# Nanobody mutations at a helical surface of a coiled coil protein

The binder covers a helical surface in which nonpolar side chains lie among lysines and acidic residues, drawn from two stretches far apart in the target's sequence. The target is a coiled coil domain-containing protein from an unclassified Planctomycetota bacterium, or possibly one domain of it, and the binder is a nanobody. All structures and effects on binding described here are computed rather than measured.

Target sequence: MAQQKEKYQKDAESTLDYLRNKIEDLQAKAEQAGTDTKARYNEIIEGLRKKQGEAQEKLNDLKSKSADAWEDVKSGMDAALENLKNSYSDAVSHFKSFSHEHEDGR

Starting nanobody: EVQLQASGGGLVQAGGSLRLSCAASRSLFSFLDVGWYRQAPGKQRELVASITSDGITDYPDSVKGRFAISRDNAENTVYLQMNSLKPEDTAVYYCNTEGPGREQFWGQGTQVTVSS

Co-folded model of the target and the binder:
């Protein structure tokens, strides 16, 4: 009944919190970059924050549903989390590329 | 909460190999970073391998080249391959999910004993 929803909801919420922390770590790295690199990093982070917001909306929808209606929104929550994770992984690759480019003293 | 189960320990002679497994009952485990730790009697727990959700690994010098961590996200399982084992590797081995300092979940450990 409500136990399956509450367990998934808790797992999804902690997963979103975990991904938010990873994005905050990227933002901290961006704050240490030079002006041009920081602007590029902030554009990437803004995209991640938008997807984070989409995932938060799905979580809020999940929280508002009864135990017998929550499965209608579960697949959307799964998809939002996967999309955020994939976008985060892609962003990390870009940060490595920019960081390597600027480590040569520029 | 995340329930992690480490298994695969045992008694092995120095120079031998063991493969440990860490299984999780949590949904969405593929999103989490995982670490292997060990604790010998009277010592503090120490990290011996880590793997990120996207597969990046790291090791302390004491085990680098001898231990290899890997993950199978379809099976919700993380592995630790331990080669060229030494008596000083004797410990209880634990797996853990490690977020950026926010979420830490521990499983039961598995005993590894390396005889000389």
């Amino acid at each position: 009944m409500a136990q399956q929803k509450e367990k998934y909801q808790k797992d999804a919420e902690s997963t979103l919190d975990y991904l938010r922390n990873k994005i905050e770590d990227l933002q901290a790295k961006a704050e240490q970059a030079g002006t041009d690199t920081k602007a590029r990093y902030n554009e990437i982070i803004e995209g991640l924050r938008k997807k984070q917001g989409e995932a938060q909306e799905k979580l809020n929808d999940l929280k508002s549903k009864s135990a017998d209606a929550w499965e209608d929104v579960k697949s959307g929550m799964d998809a939002a989390l996967e999309n955020l994770k994939n976008s985060y992984s892609d962003a990390v690759s870009h940060f490595k590329s920019f960081s390597h480019e600027h480590e040569d003293g520029r | 909460e995340v329930q992690l189960q480490a298994s695969g320990g045992g008694l092995v002679q120095a120079g031998g190999s063991l493969r440990l497994s860490c299984a999780a009952s949590r949904s969405l485990f593929s999103f989490l970073d995982v670490g292997w730790y060990r604790q010998a009697p009277g010592k503090q727990r120490e990290l011996v391998a880590s793997i990120t959700s996207d597969g990046i690994t790291d090791y302390p010098d004491s085990v680098k080249g001898r231990f290899a961590i890997s993950r199978d996200n379809a099976e919700n399982t993380v592995y630790l391959q331990m080669n060229s084992l030494k008596p000083e590797d004797t410990a209880v081995y634990y797996c853990n999910t490690e977020g950026p300092g926010r979420e830490q979940f521990w499983g039961q450990g598995t005993q590894v004993t390396v005889s000389s």

Numbering is sequential along each chain and follows no antibody scheme. Each variant is made from, and compared with, the baseline: the best design so far, initially the starting nanobody.

## CDR1 and the target surface around D11, T15 and Y18

If S27→A is introduced in CDR1, predicted binding stays about the same, and the baseline is kept. Serine hydrogen-bonds to target D11. Alanine lacks the hydroxyl, but rests against D11 and bonds to it through the backbone, which may compensate. Binder L28 also gains contact with target Y8, and binder D54 a hydrogen bond to target S89.

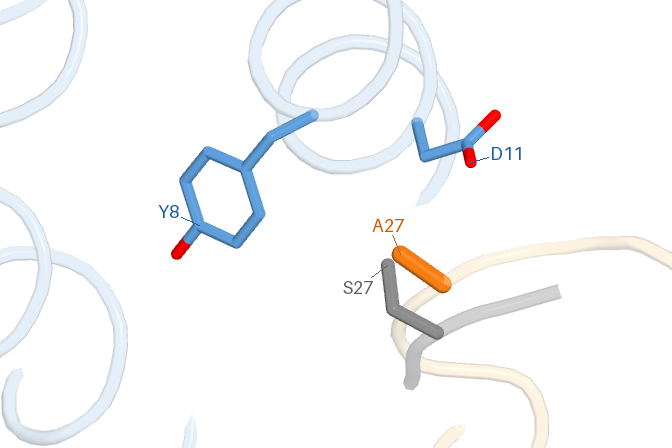
S27→A near target Y8 and D11, with the old side chain in gray, the new one in orange and target residues in blue. Each close-up shows one of several predicted models, with close polar atoms joined by dashes; a bond that most other predictions lack is treated as absent in the text.

The F31→S variant is predicted to be a far poorer binder. The phenylalanine bridges both stretches of the target, touching T15 and L19 in one and L81, E82 and K85 in the other. With serine, no reliable complex emerges, probably because a small polar group leaves this broad patch uncovered.

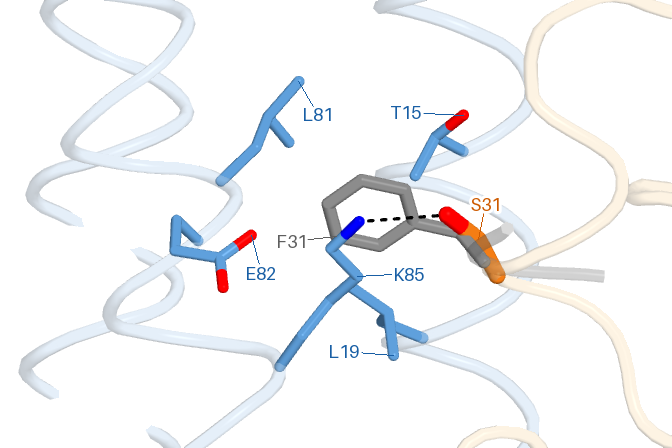
F31→S with target T15, L19, L81, E82 and K85.

Carrying D33→P, the binder is expected to attach far less firmly, and its placement becomes uncertain. The aspartate forms a salt bridge with target K22, and both its side chain and backbone hydrogen-bond to target Y18. Proline has neither a charge nor a backbone NH and may also distort the loop, so several causes are plausible.

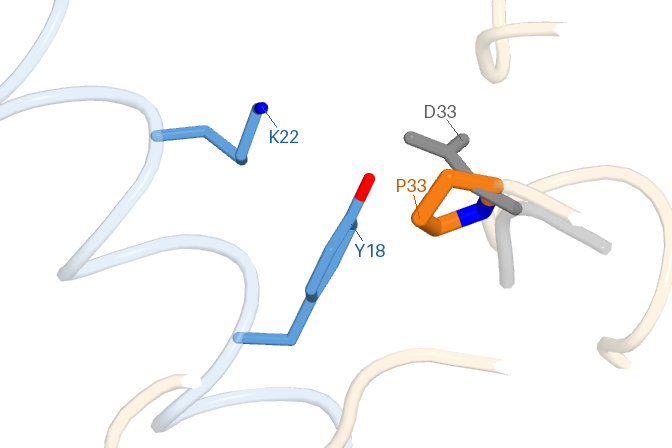
D33→P with target Y18 and K22.

The predicted effect of L28→V is strongly detrimental. Leucine lies against target A12, whereas the valine variant has no well-defined binding position. Both are nonpolar, so valine's shorter reach or its branching near the backbone is the likelier problem.

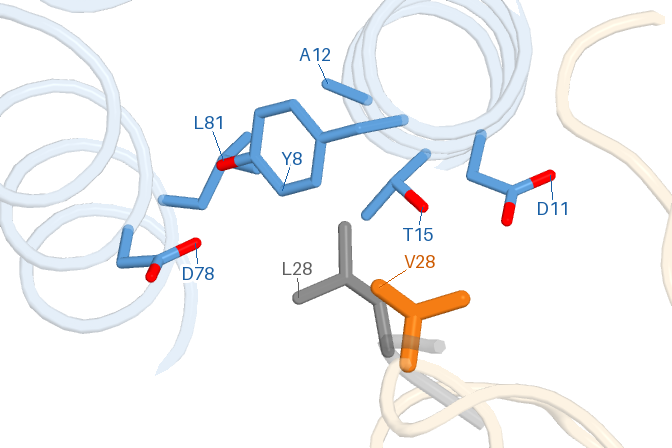
L28→V, overlaid on the baseline pose, with target Y8, D11, A12, T15, D78 and L81.

F31→K/P100→E is expected to weaken binding greatly, leaving no dependable model of the complex. Lysine replaces the bridging ring with a positive charge near target K85. Glutamate replaces a CDR3 proline that only grazes target Y18 and N21. Loss of the ring could be enough, but the two effects cannot be separated.

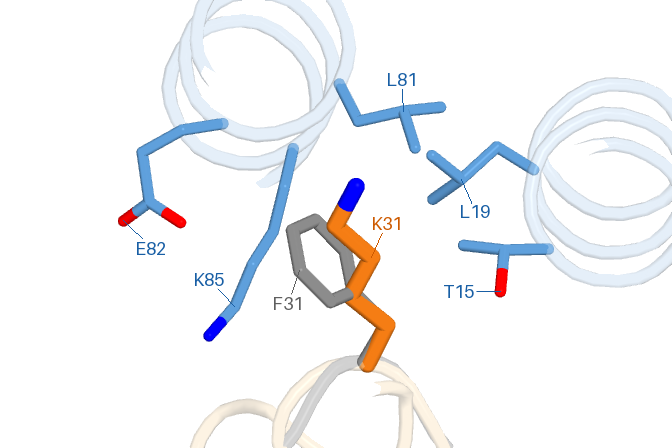
F31→K, overlaid on the baseline pose, with target T15, L19, L81, E82 and K85.

If L28→Y is introduced, predicted binding falls sharply and the binder cannot be placed with confidence. Tyrosine is longer than the leucine that meets target A12 and ends in a hydroxyl. That polar tip may lack room or a hydrogen-bond partner here.

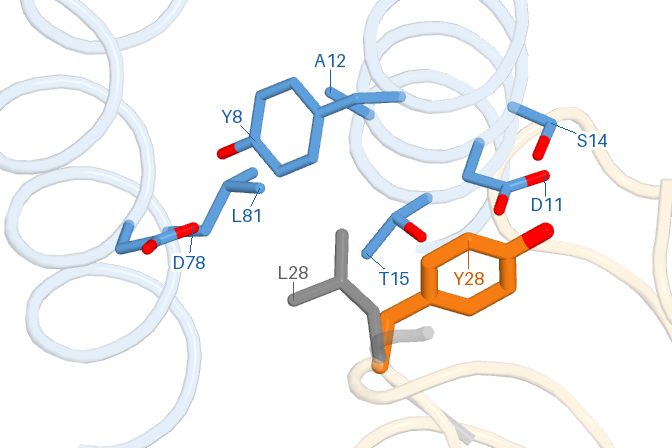
L28→Y, overlaid on the baseline pose, with target Y8, D11, A12, S14, T15, D78 and L81.

For F31→R, the prediction is a severely impaired binder with no settled orientation. Arginine is large, yet apparently cannot replace phenylalanine against target T15, L19 and L81. A flexible, charged side chain probably suits this patch poorly, particularly beside target K85. The starting design remains the baseline.

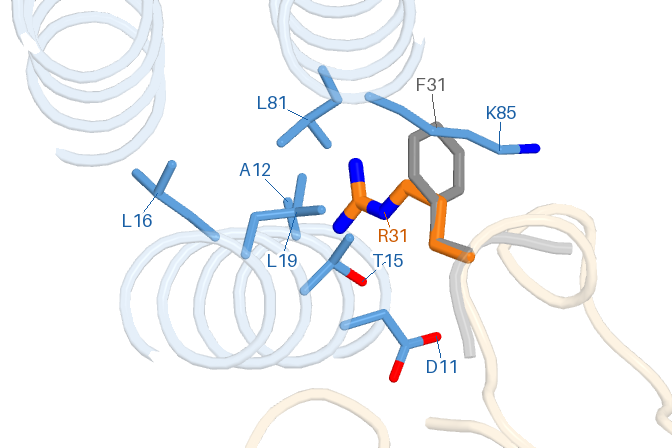
F31→R, overlaid on the baseline pose, with target D11, A12, T15, L16, L19, L81 and K85.

Carrying L32→F, the binder is predicted to attach far more firmly, and this variant becomes the baseline. Leucine contacts only target Y18, while phenylalanine spans Y18 and T15. Binder L28 also reaches target Y8, and binder D54 bonds to target S89. Those additions appear with the neutral S27→A too, so the broader coverage by the ring is the more likely source of the gain.

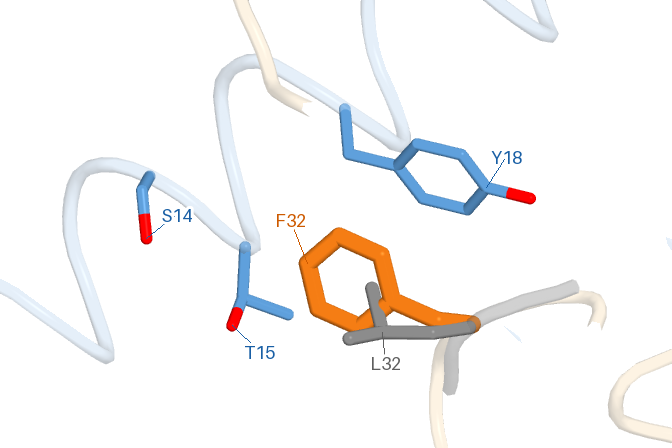
L32→F with target S14, T15 and Y18.

## CDR2 at target S89

The computed effect of D54→G is detrimental, and the mutation is not kept. The aspartate lies against target S89 and hydrogen-bonds to it, while glycine hardly reaches it. The backbone bond from binder S25 to target K7 also disappears. Binder P100 gains contact with target D17, which apparently does not offset these polar losses.

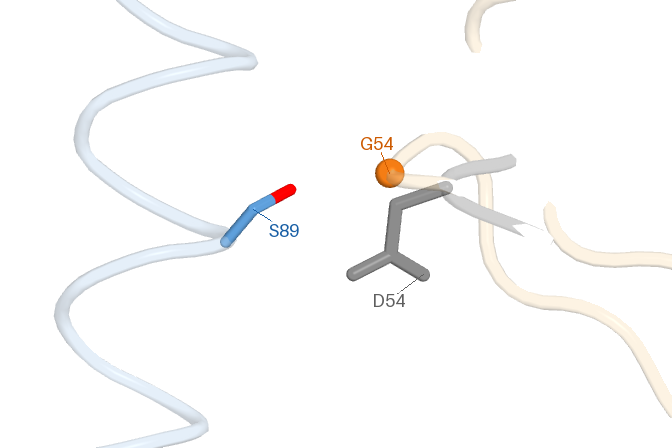
D54→G with target S89.

## CDR1 near target Y8 and D11, with CDR3

S27→H is expected to weaken binding. Histidine keeps serine's side-chain and backbone hydrogen bonds to target D11 and adds packing against K7, Y8 and D11, while binder F31 regains contact with target L19. However, binder L28 loses contact with D11, and binder R102 loses its salt bridge to target E24. The bulkier residue may gain local contacts at the cost of the overall fit.

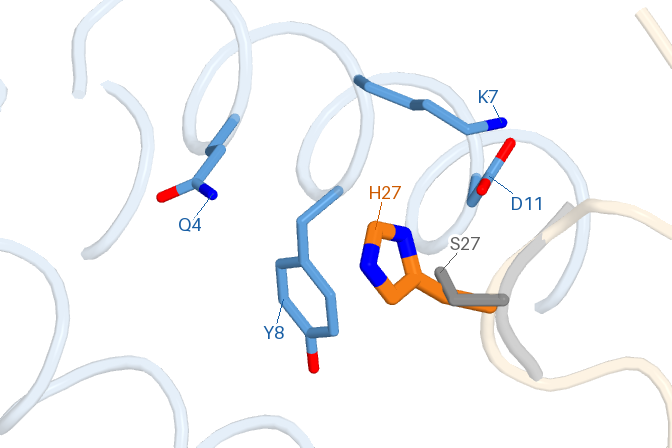
S27→H with target Q4, K7, Y8 and D11.

If L28→Q is introduced, predicted binding declines. In the current baseline, leucine touches target Y8, D11 and A12. Glutamine instead meets T15 and L81 and hydrogen-bonds to T15, while binder S27 loses its side-chain bond to D11. Despite added contacts from binder F31 and P100, a polar amide seems a poor exchange for leucine's nonpolar packing.

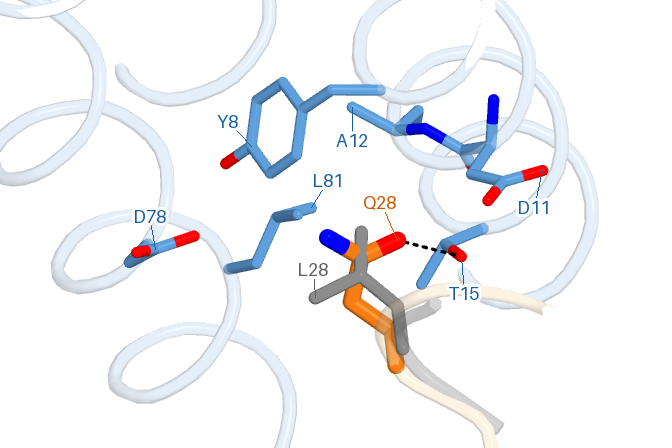
L28→Q with target Y8, D11, A12, T15, D78 and L81.

The L28→S variant is predicted to bind far more weakly, and no trustworthy arrangement is found. Serine is both short and polar, so it probably cannot maintain leucine's packing against target Y8, D11 and A12.

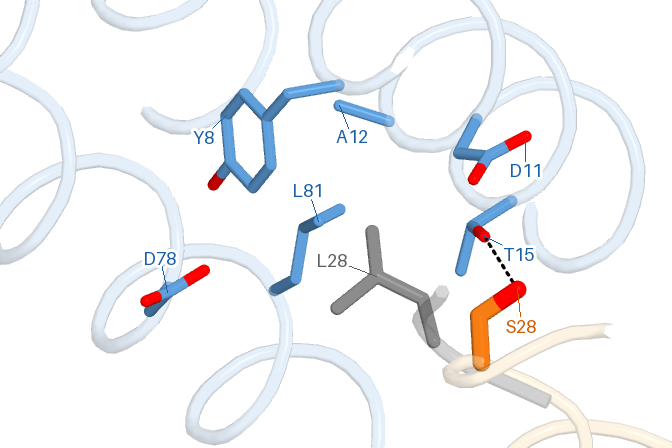
L28→S with target Y8, D11, A12, T15, D78 and L81.

Carrying S27→G/P100→L, the binder is expected to attach much less firmly, with its position unresolved. In the baseline, S27 hydrogen-bonds to target D11, while P100 touches target S14 and bonds through its backbone to target N21. Both substitutions allow more backbone freedom and could loosen their loops, but neither is tested alone.

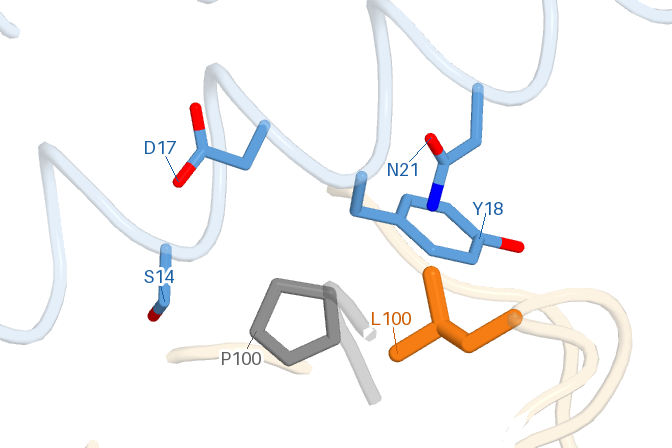
P100→L, overlaid on the baseline pose, with target S14, D17, Y18 and N21.

## CDR1 and CDR2 near target K85

The predicted effect of F31→H/I56→W is roughly neutral, and the pair is not carried forward. Histidine retains phenylalanine's contacts with target T15, L81 and K85 but loses E82. In CDR2, isoleucine has no consistent target contact, and tryptophan only brushes target K96. Binder L28 and P100 gain contacts with target L81 and D17, respectively. Set against serine, lysine and arginine, the result suggests that a flat ring matters at position 31, although compensation by W56 cannot be excluded.

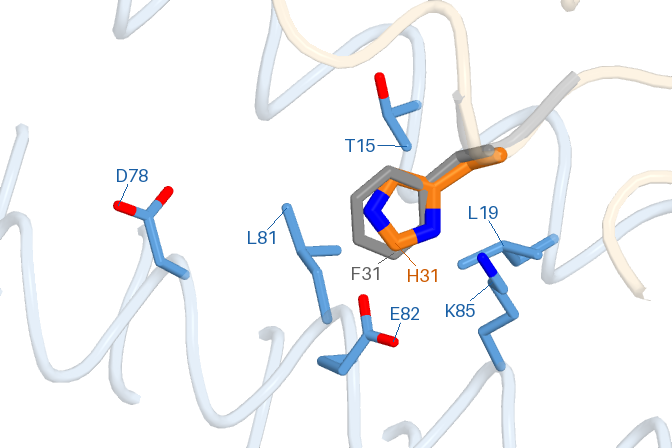
F31→H with target T15, L19, D78, L81, E82 and K85.

S53→A is expected to leave binding about as it is, so the baseline stands. Serine makes marginal contact with target K85, whereas alanine sits against it, and binder P100 again picks up target D17. The hydroxyl appears dispensable, and the extra packing brings no clear benefit.

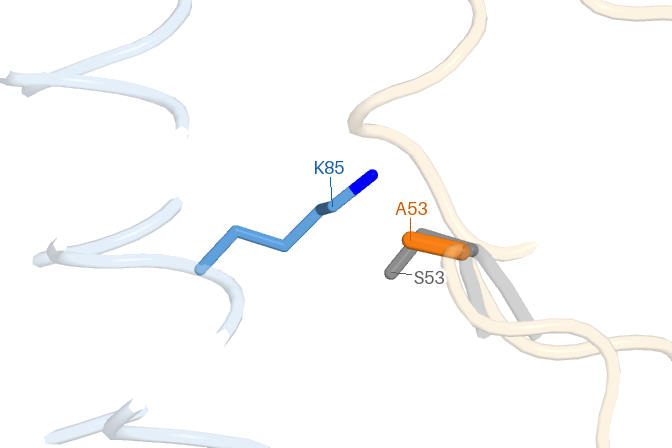
S53→A with target K85.

## CDR1 along target D11 to T15, with CDR3

If R26→N is introduced, predicted binding improves, and the variant becomes the baseline. Asparagine keeps arginine's packing against target D11 and its hydrogen bond to the D11 backbone, but drops the bonds to S14 and T15. CDR3 also rearranges. Binder E98 gains a backbone bond to target Y18, P100 moves from target S14 to N21 and D25, and both P100 and R102 lose hydrogen bonds to N21. The shorter side chain may let the loops settle better, but these mixed changes do not clearly explain the gain.

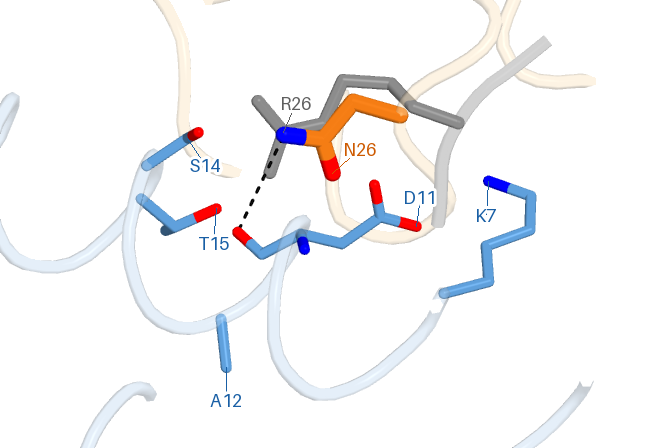
R26→N with target K7, D11, A12, S14 and T15.

For L28→F/R102→Y, the prediction is an improved binder, and both mutations are kept. Leucine by now touches target Y8, D11, A12 and T15, and phenylalanine preserves these contacts while extending to L81. Neither arginine nor tyrosine at position 102 contacts the target steadily. This points toward F28, though no variant isolates it. The contrast with L28→Y suggests that a ring fits if it lacks the hydroxyl, but that variant comes from a different baseline.

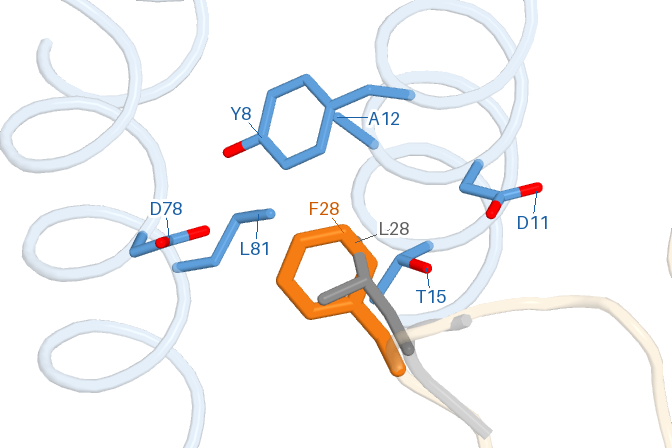
L28→F with target Y8, D11, A12, T15, D78 and L81.

## The resulting interface

The best design overall carries R26→N/L28→F/L32→F/R102→Y. It is predicted to bind far better than the starting nanobody, and its interface is modelled with confidence.

Final nanobody: EVQLQASGGGLVQAGGSLRLSCAASNSFFSFFDVGWYRQAPGKQRELVASITSDGITDYPDSVKGRFAISRDNAENTVYLQMNSLKPEDTAVYYCNTEGPGYEQFWGQGTQVTVSS

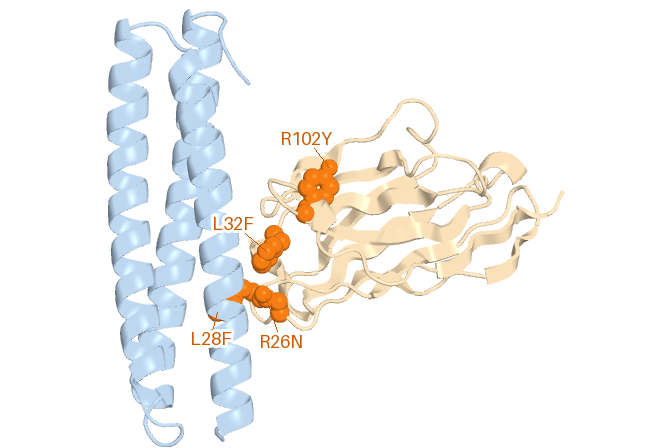
The final complex, with the target in pale blue, the binder in pale orange and side chains that differ from the start as orange spheres.

The predictions favor an interface carried by three CDR1 phenylalanines gathered around target T15. Binder position 28 suits a sizeable, fully nonpolar side chain against target Y8, A12 and L81. Position 31 appears to need a flat ring reaching target L81 and K85. Position 32 gives the largest predicted gain, with phenylalanine spanning target T15 and Y18.

Polar contacts surround this core. The predictions favor keeping binder D33 for target Y18 and K22, and binder D54 for target S89 and, in the final model, K85. Beside target D11, they prefer asparagine to arginine at position 26, and serine or alanine to histidine at 27. They argue against short or polar side chains at 28, small or long positively charged ones at 31, proline at 33 and glycine at 54. Replacing binder P100 also calls for caution, although it is tested only alongside other mutations.